Client: The binder covers a helix and neighbouring loops on a TlpA family protein disulfide reductase from Actinomycetes.

Target: MSDARGRRATARGPLAGITVPCLGAPGTVDLAAALAGRPALLNVWASWCTPCREEIPVLNAYAELPDAVPVVGIDVRDDATSALGLLADLDTRYPSVVDTRGTLWAALQVPNAIPASYVLRPDGSIRRVASPMVFTDPGEVARTVQRYLAEP

Starting minibinder: GLFFFDFFNNNDYIEQIYRLYKKGASRSRRRKVRRFLLRQLGLDEDDEELQDLFDELDDNIDDDDDFEEFEEKLERYYRRKNR

Structure prediction before any mutation:
């Protein structure tokens, strides 16, 4: 059997092979494949979650900084119309997906409290952001992302 | 962005936005919903044809039966602008 010669570089890590619906666009996506080889910030949220609603504008502003990594929201345990309404109300410009089957929840081992954020590293490994629990300014997001990307 | 597919062959998104638009929303909220939808589609909200489409939707805001017509008009506009 051949080695990996001739195969595309593919997603690695705990999210590999998980396909979820896009929120705010039709269709589905494999996040690990779409982000393969790139760092990213993943944010678990819901429209009914008050601290999530306060955090999303901060992440939106972070996502516009020139050195920002891609930001992807993961909508959990939510009503799709309510989720879209919130994104529209907040003028959110980074994409989200919907964890309709709870597969991302399981793979990320999301704690019982949200929001929860994760730094995806280029090698496919994922680090949950332990501090801060809720981001309050875009500079804090940037410093936090860089801290987790720099870990051995 | 990173995660787009054929919008009009999978119409759950357009229907969700239509419902959000029609549901008791203030004029201010409807403008936000319109801006959000058009950004996601890569369309210019200042385009006169799009303004007319949404003005028609506003004129019939209490009529729940206009979704298919709205979707057909928006899809026709979108395909023209992207081909």
């Amino acid at each position: 059997m051949s080695d990996a010669r001739g195969r595309r570089a593919t997603a690695r890590g705990p999210l590999a092979g998980i396909t979820v619906p896009c929120l705010g666009a039709p269709g589905t996506v494999d996040l690990a494949a779409a982000l393969a080889g790139r760092p990213a910030l993943l944010n678990v949220w819901a429209s009914w979650c008050t601290p999530c609603r306060e955090e999303i504008p901060v992440l939106n502003a972070y996502a516009e900084l020139p050195d920002a990594v891609p930001v992807v929201g993961i909508d959990v345990r939510d009503d799709a119309t309510s989720a879209l309404g919130l994104l529209a109300d907040l003028d959110t410009r980074y994409p989200s997906v919907v964890d309709t089957r709870g597969t991302l929840w399981a793979a990320l081992q999301v704690p019982n409290a949200i929001p929860a954020s994760y730094v995806l590293r280029p090698d496919g490994s994922i680090r949950r952001v332990a501090s801060p629990m809720v981001f309050t300014d875009p500079g804090e997001v940037a410093r936090t992302v860089q801290r987790y990307l720099a870990e051995p | 962005g990173l995660f787009f597919f054929d919008f009009f062959n999978n119409n759950d998104y357009i229907e969700q936005i239509y419902r959000l638009y029609k549901k008791g929303a203030s004029r201010s909220r409807r403008r936000k919903v319109r801006r959000f939808l058009l950004r996601q589609l890569g369309l210019d909200e200042d385009d006169e044809e799009l303004q007319d489409l949404f003005d028609e939707l506003d004129d019939n805001i209490d009529d729940d039966d206009d979704f298919e017509e709205f979707e057909e008009k928006l899809e026709r506009y979108y395909r023209r602008k992207n081909r």

Consultant: All structures and binding outcomes here are computed, not measured. Initially, binder Phe7 and Tyr13 cover the target's Gly24–Pro26 loop, Leu20 and Phe36 meet its helix around Leu84, and Arg29 and Arg39 pair with its Asp89 and Asp91.

Client: With Lys32Arg, would you call the binder stronger or weaker?

Consultant: Neither; predicted binding is comparable. In the binder's second helix, lysine grazes target Ala88 and Asp89, while arginine forms a salt bridge with Asp89. That brings no evident gain, so Lys32 stays.

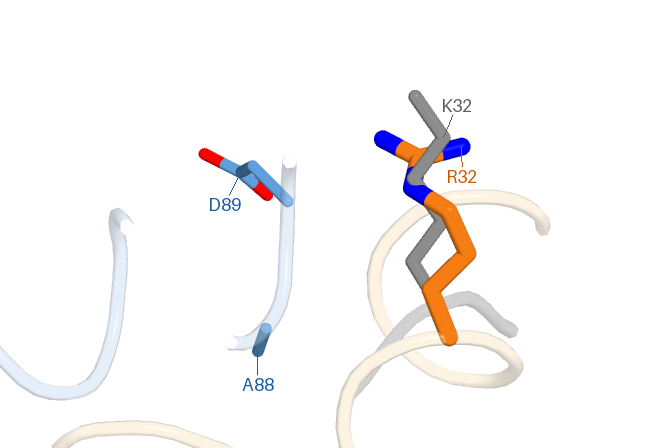
Lys32Arg near target Ala88 and Asp89, with the old side chain gray, the new one orange and target residues blue. These views use one predicted model apiece and draw its polar contacts as dashes; the description keeps to bonds found in a majority of the models.

Client: Does a design with Leu20Met and Phe36Leu bind less well than the starting one?

Consultant: Yes, less well, the predictions say. Leu20, in the first helix, rests against target Thr81, Leu84 and Gly85, and Phe36, in the second, against Leu84, Leu87 and Ala88. The variant has no reliable placement. Losing the ring may matter, but either change could be responsible.

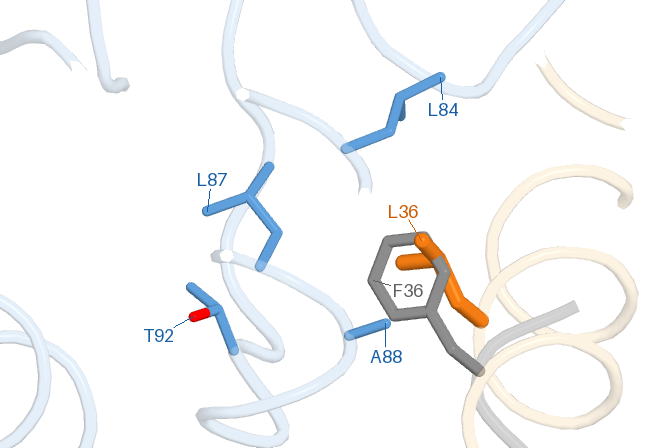
Phe36Leu beside target Leu84, Leu87, Ala88 and Thr92.

Client: Imagine changing only Arg39Met. How would affinity compare?

Consultant: Predicted affinity is lower. Arg39 pairs with target Asp91 and lies against Arg93. Uncharged methionine cannot form that salt bridge, which may explain the uncertain docking.

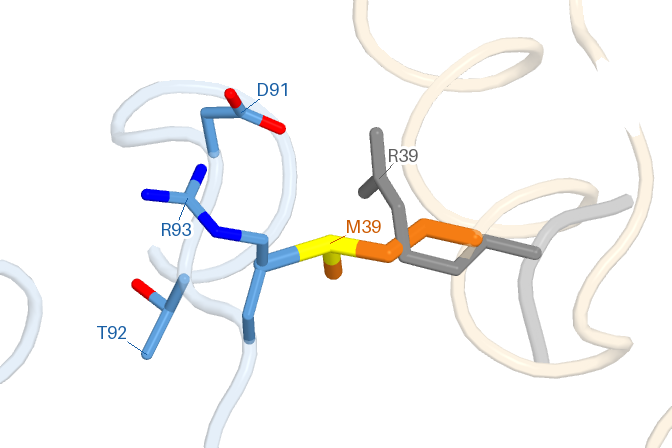
Arg39Met near target Asp91, Thr92 and Arg93.

Client: Is Asp6Val harmful or helpful to the complex?

Consultant: Roughly neutral, as modelled. The binder shifts, but neither side chain holds a steady target contact from this loop position. The starting design stands.

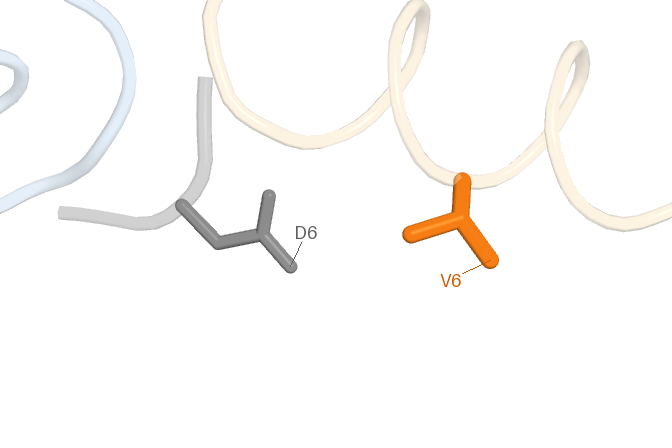
Asp6Val, with the old binder laid onto the new pose and no target residue close enough to draw.

Client: Do Leu2Arg, Lys32Tyr and Gln40Tyr make a stronger binder?

Consultant: No, a weaker one is predicted. The original contacts are light: Leu2 with target Leu35 and Arg38, Lys32 with Ala88 and Asp89, and Gln40 with Gly24. The variant docks uncertainly, and no single change can be blamed.

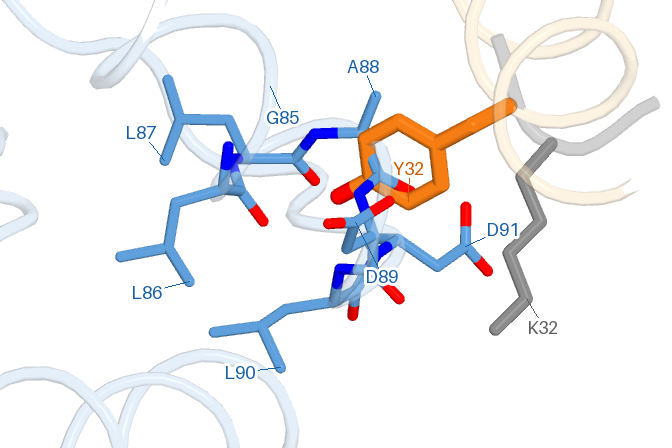
Lys32Tyr laid onto the earlier pose, beside target Gly85 through Asp91.

Client: Would Leu2Phe, Phe5Leu and Phe7Asn make it stronger or weaker?

Consultant: Neither, by prediction. In the binder's opening loop, position 2 loses its faint contacts and position 5 has no steady ones either way. Phe7 covers target Ala25 and Pro26, whereas asparagine only brushes Pro26. This loop seems tolerant, but the changes are not kept.

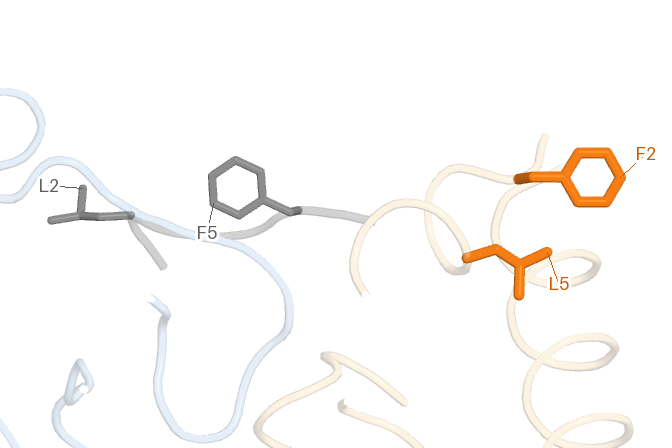
Leu2Phe and Phe5Leu, with the old binder laid onto the new pose and no target residue close enough to draw.

Client: Does the Gln40Phe design bind less well?

Consultant: Yes, it is expected to. Gln40 skims target Gly24, and with phenylalanine the binder finds no dependable position. A rigid ring unable to hydrogen bond may suit this spot poorly.

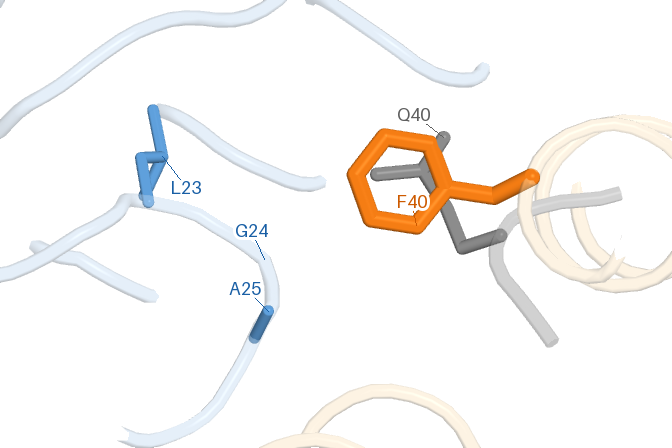
Gln40Phe beside target Leu23, Gly24 and Ala25.

Client: Suppose the only change is Tyr13Phe. How does affinity compare?

Consultant: Predicted affinity is higher, making this the best design so far. Both rings reach from the first helix to target Gly24, Ala25 and Pro26, and binder Asn11 now meets Pro26 too. Shedding the hydroxyl plausibly suits these nonpolar residues.

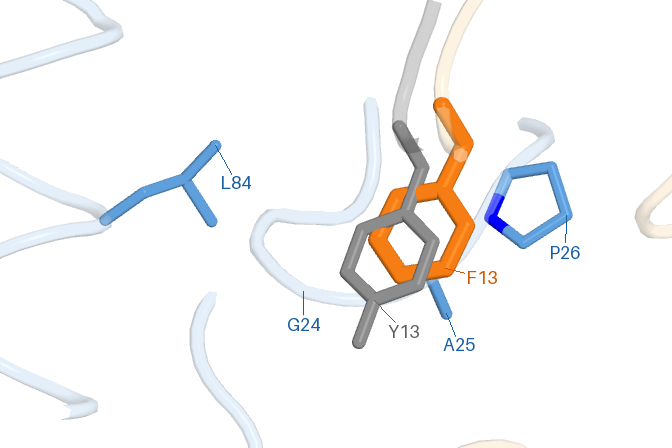
Tyr13Phe with target Gly24, Ala25, Pro26 and Leu84.

Client: Are Phe5Met and Lys32Phe harmful or helpful on top of that?

Consultant: Very harmful, according to the predictions. In the best design so far, Phe5 touches target Pro26 and Lys32 touches Asp89. The variant has no convincing placement. Replacing a positive charge with a ring beside aspartate may hurt, though that change is not isolated.

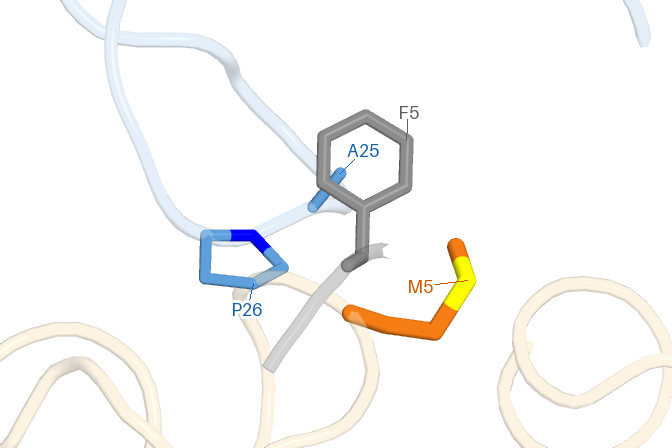
Phe5Met laid onto the earlier pose, near target Ala25 and Pro26.

Client: Is the design with Phe36Tyr and Leu41Met a stronger binder?

Consultant: Yes, it is predicted to be stronger, and both changes carry forward. Tyr36 keeps target Leu84, Leu87 and Ala88, trading Gly24 for Thr92. Met41 reaches Ala25 and Pro26, where leucine had no steady contact. The binder shifts: its Gln16 gains Ala80 and a backbone hydrogen bond to Thr81, while its Ile17 leaves Leu84 and its opening loop changes contacts. Neither change earns the credit alone.

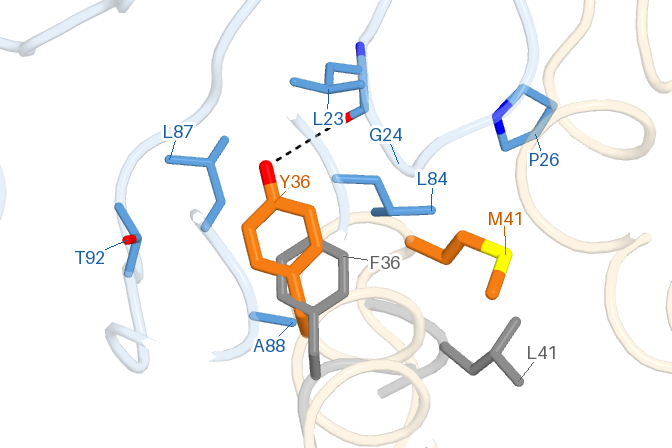
Phe36Tyr and Leu41Met with target Gly24, Pro26, Leu84, Leu87, Ala88 and Thr92.

Client: With Tyr36Ile, would you call it stronger or weaker?

Consultant: Much weaker, as computed. Isoleucine retains target Leu87, Ala88 and Thr92 but loses Leu84. The hydrogen bond from binder Gln16 to Thr81 also goes, and new contacts elsewhere do not compensate. A short, branched side chain probably cannot span this hydrophobic patch as a ring does.

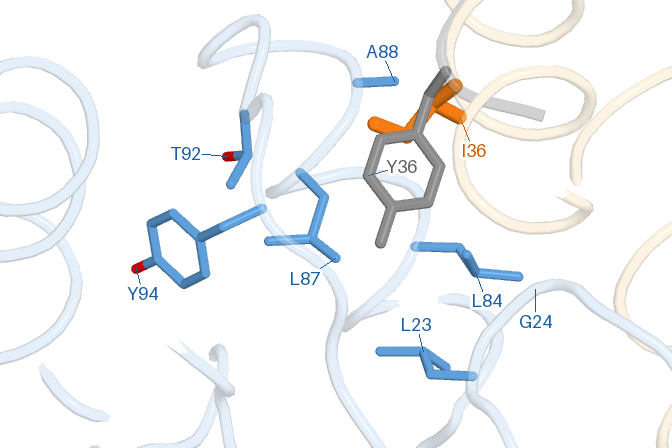
Tyr36Ile among target Leu84, Leu87, Ala88 and Thr92.

Client: Does a design with Arg19Asn, Leu20Arg and Arg39Tyr bind less well than the best design so far?

Consultant: Yes, far less well in the prediction, with no trustworthy placement. Arg19 touches target Thr81, Leu20 touches Thr81 and Leu84, and Arg39 pairs with Asp91. Putting charge beside Leu84 and removing that salt bridge could both contribute.

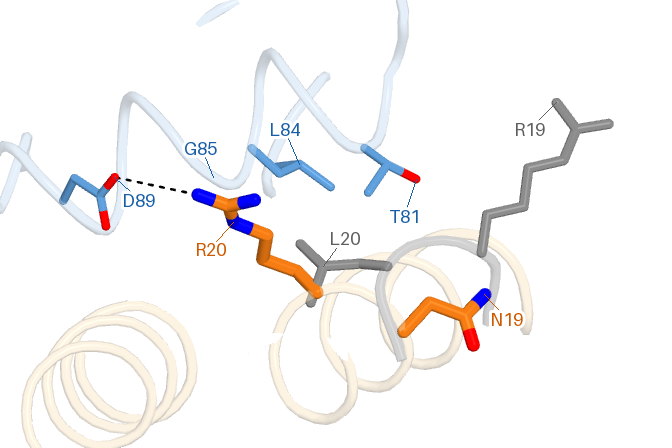
Leu20Arg and Arg19Asn near target Thr81, Leu84, Gly85 and Asp89.

Client: Imagine Phe7Met, Gln16Arg and Tyr36Gly together. How would affinity compare?

Consultant: Predicted affinity is far lower, and the docking is unresolved. Phe7 touches target Pro26, Gln16 meets Ala80 and Thr81, and Tyr36 covers the patch around Leu87. Glycine leaves nothing to cover it, a likely cost, though the other changes may add to it.

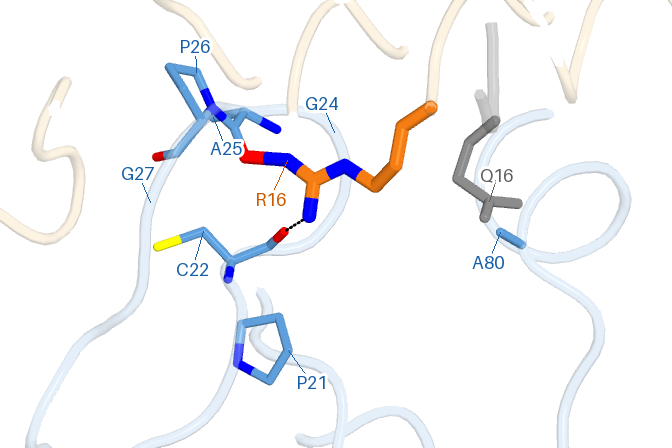
Gln16Arg near target Pro21, Cys22, Gly24 and Ala80.

Client: Are Asn9Glu, Asp12Glu and Leu37Ile harmful or helpful?

Consultant: Helpful, as modelled, and all are kept. Position 9 loses a faint contact with target Thr28, the longer Glu12 newly reaches Pro21, and Ile37 touches Gly24 as leucine did. Binder Phe3 gains Leu31, Ala34 and Pro95, while Phe8 leaves Pro26 and Met41 leaves Ala25. The added hydrophobic contact may help, but cannot be traced to one change.

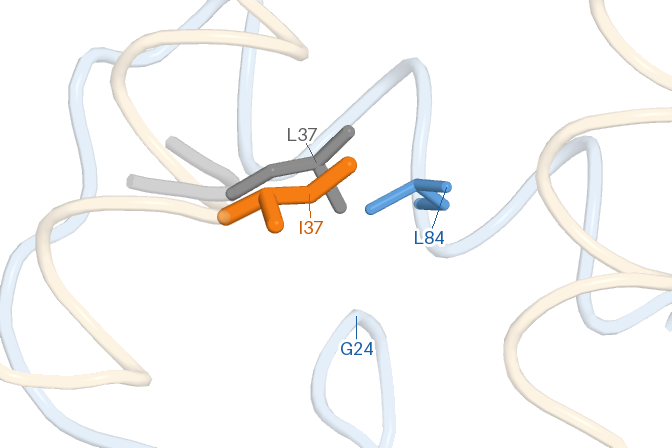
Leu37Ile beside target Gly24 and Leu84.

Client: Do Ile14Arg, Arg19Asp and Val33Ile give a stronger binder?

Consultant: No, predicted binding is weaker. Position 14 has no steady target contact either way. Asp19 makes a backbone hydrogen bond to target Thr81 but forfeits arginine's salt bridge with Asp79. Ile33 keeps Leu84 and trades Ala88 for Gly85, while binder Leu20 loses Leu84. Charge reversal and disturbed packing are both plausible causes.

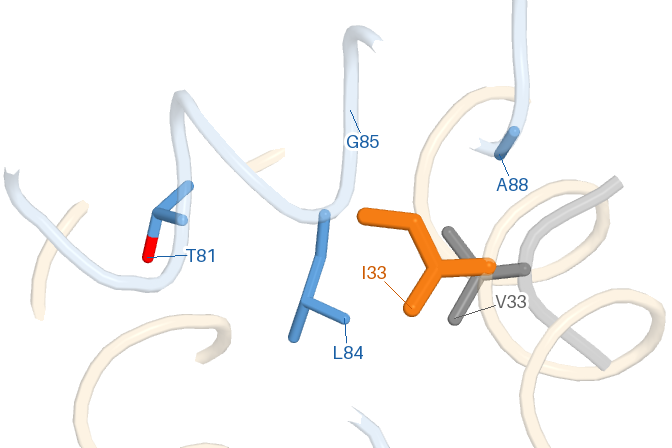
Val33Ile with target Thr81, Leu84, Gly85 and Ala88.

Client: Would Asp6Asn, Asn11Tyr and Tyr36Glu make it stronger or weaker?

Consultant: Much weaker, by prediction, with no settled placement. Asp6 only grazes target Gly27 and Asn11 has no steady contact, whereas Tyr36 spans Gly24, Leu84, Leu87, Ala88 and Thr92. A negative charge on that largely nonpolar surface is the likeliest cause, though not isolated.

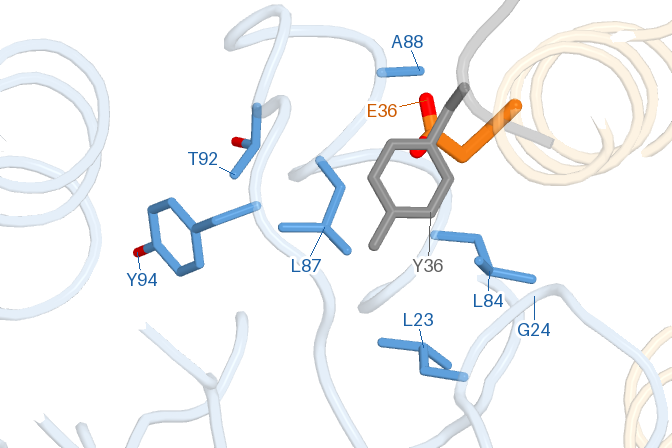
Tyr36Glu among target Gly24, Leu84, Leu87, Ala88 and Thr92.

Client: Does the Ser28Lys design bind less well?

Consultant: No, it is predicted to bind about as well. Neither side chain steadily contacts the target from this second-helix position, so Ser28 stays.

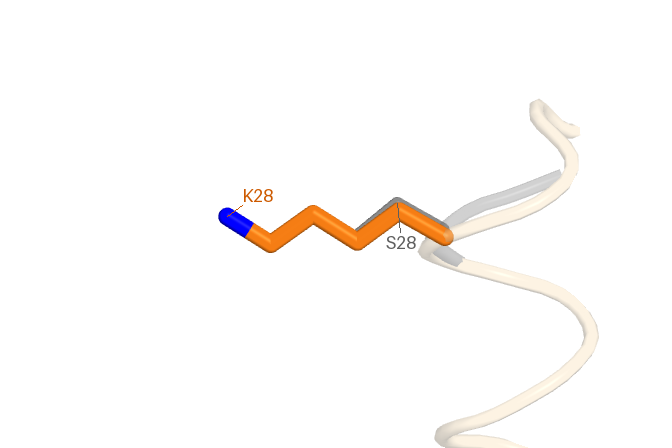
Ser28Lys, with no target residue close enough to draw.

Client: Which design is best overall?

Consultant: The one carrying Asn9Glu, Asp12Glu, Tyr13Phe, Phe36Tyr, Leu37Ile and Leu41Met. It is predicted to bind far better than the start, with a confidently modelled interface.

Its sequence: GLFFFDFFENNEFIEQIYRLYKKGASRSRRRKVRRYILRQMGLDEDDEELQDLFDELDDNIDDDDDFEEFEEKLERYYRRKNR

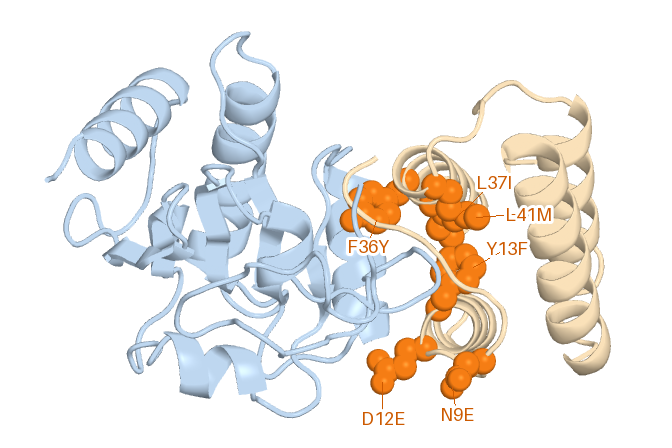
The whole final complex, with the target pale blue, the binder pale orange and side chains that differ from the start as orange spheres.

Client: What does this target want from a binder?

Consultant: The predictions favor a hydrophobic centre with positive charges around it. Binder position 36 needs an aromatic ring over target Leu84, Leu87 and Ala88, flanked by Leu20 and Val33. Position 13 favors phenylalanine over tyrosine against the Gly24–Pro26 loop, which Ile37 and Met41 also touch. Phe3 extends coverage to target Leu31, Ala34 and Pro95.

Polar Gln16 and Gln40 hydrogen bond to the target's backbone. Binder Arg19 and Lys23 pair with target Asp79, Arg29 with Asp89, and Arg35 and Arg39 with Asp91, though only Arg39's value is tested alone.

The predictions argue against a smaller side chain at 36, losing the charge at 39, or a ring at 40. On evidence from combined changes only, they also disfavor charge at 20 or 36, an acid at 19, and a ring at 32.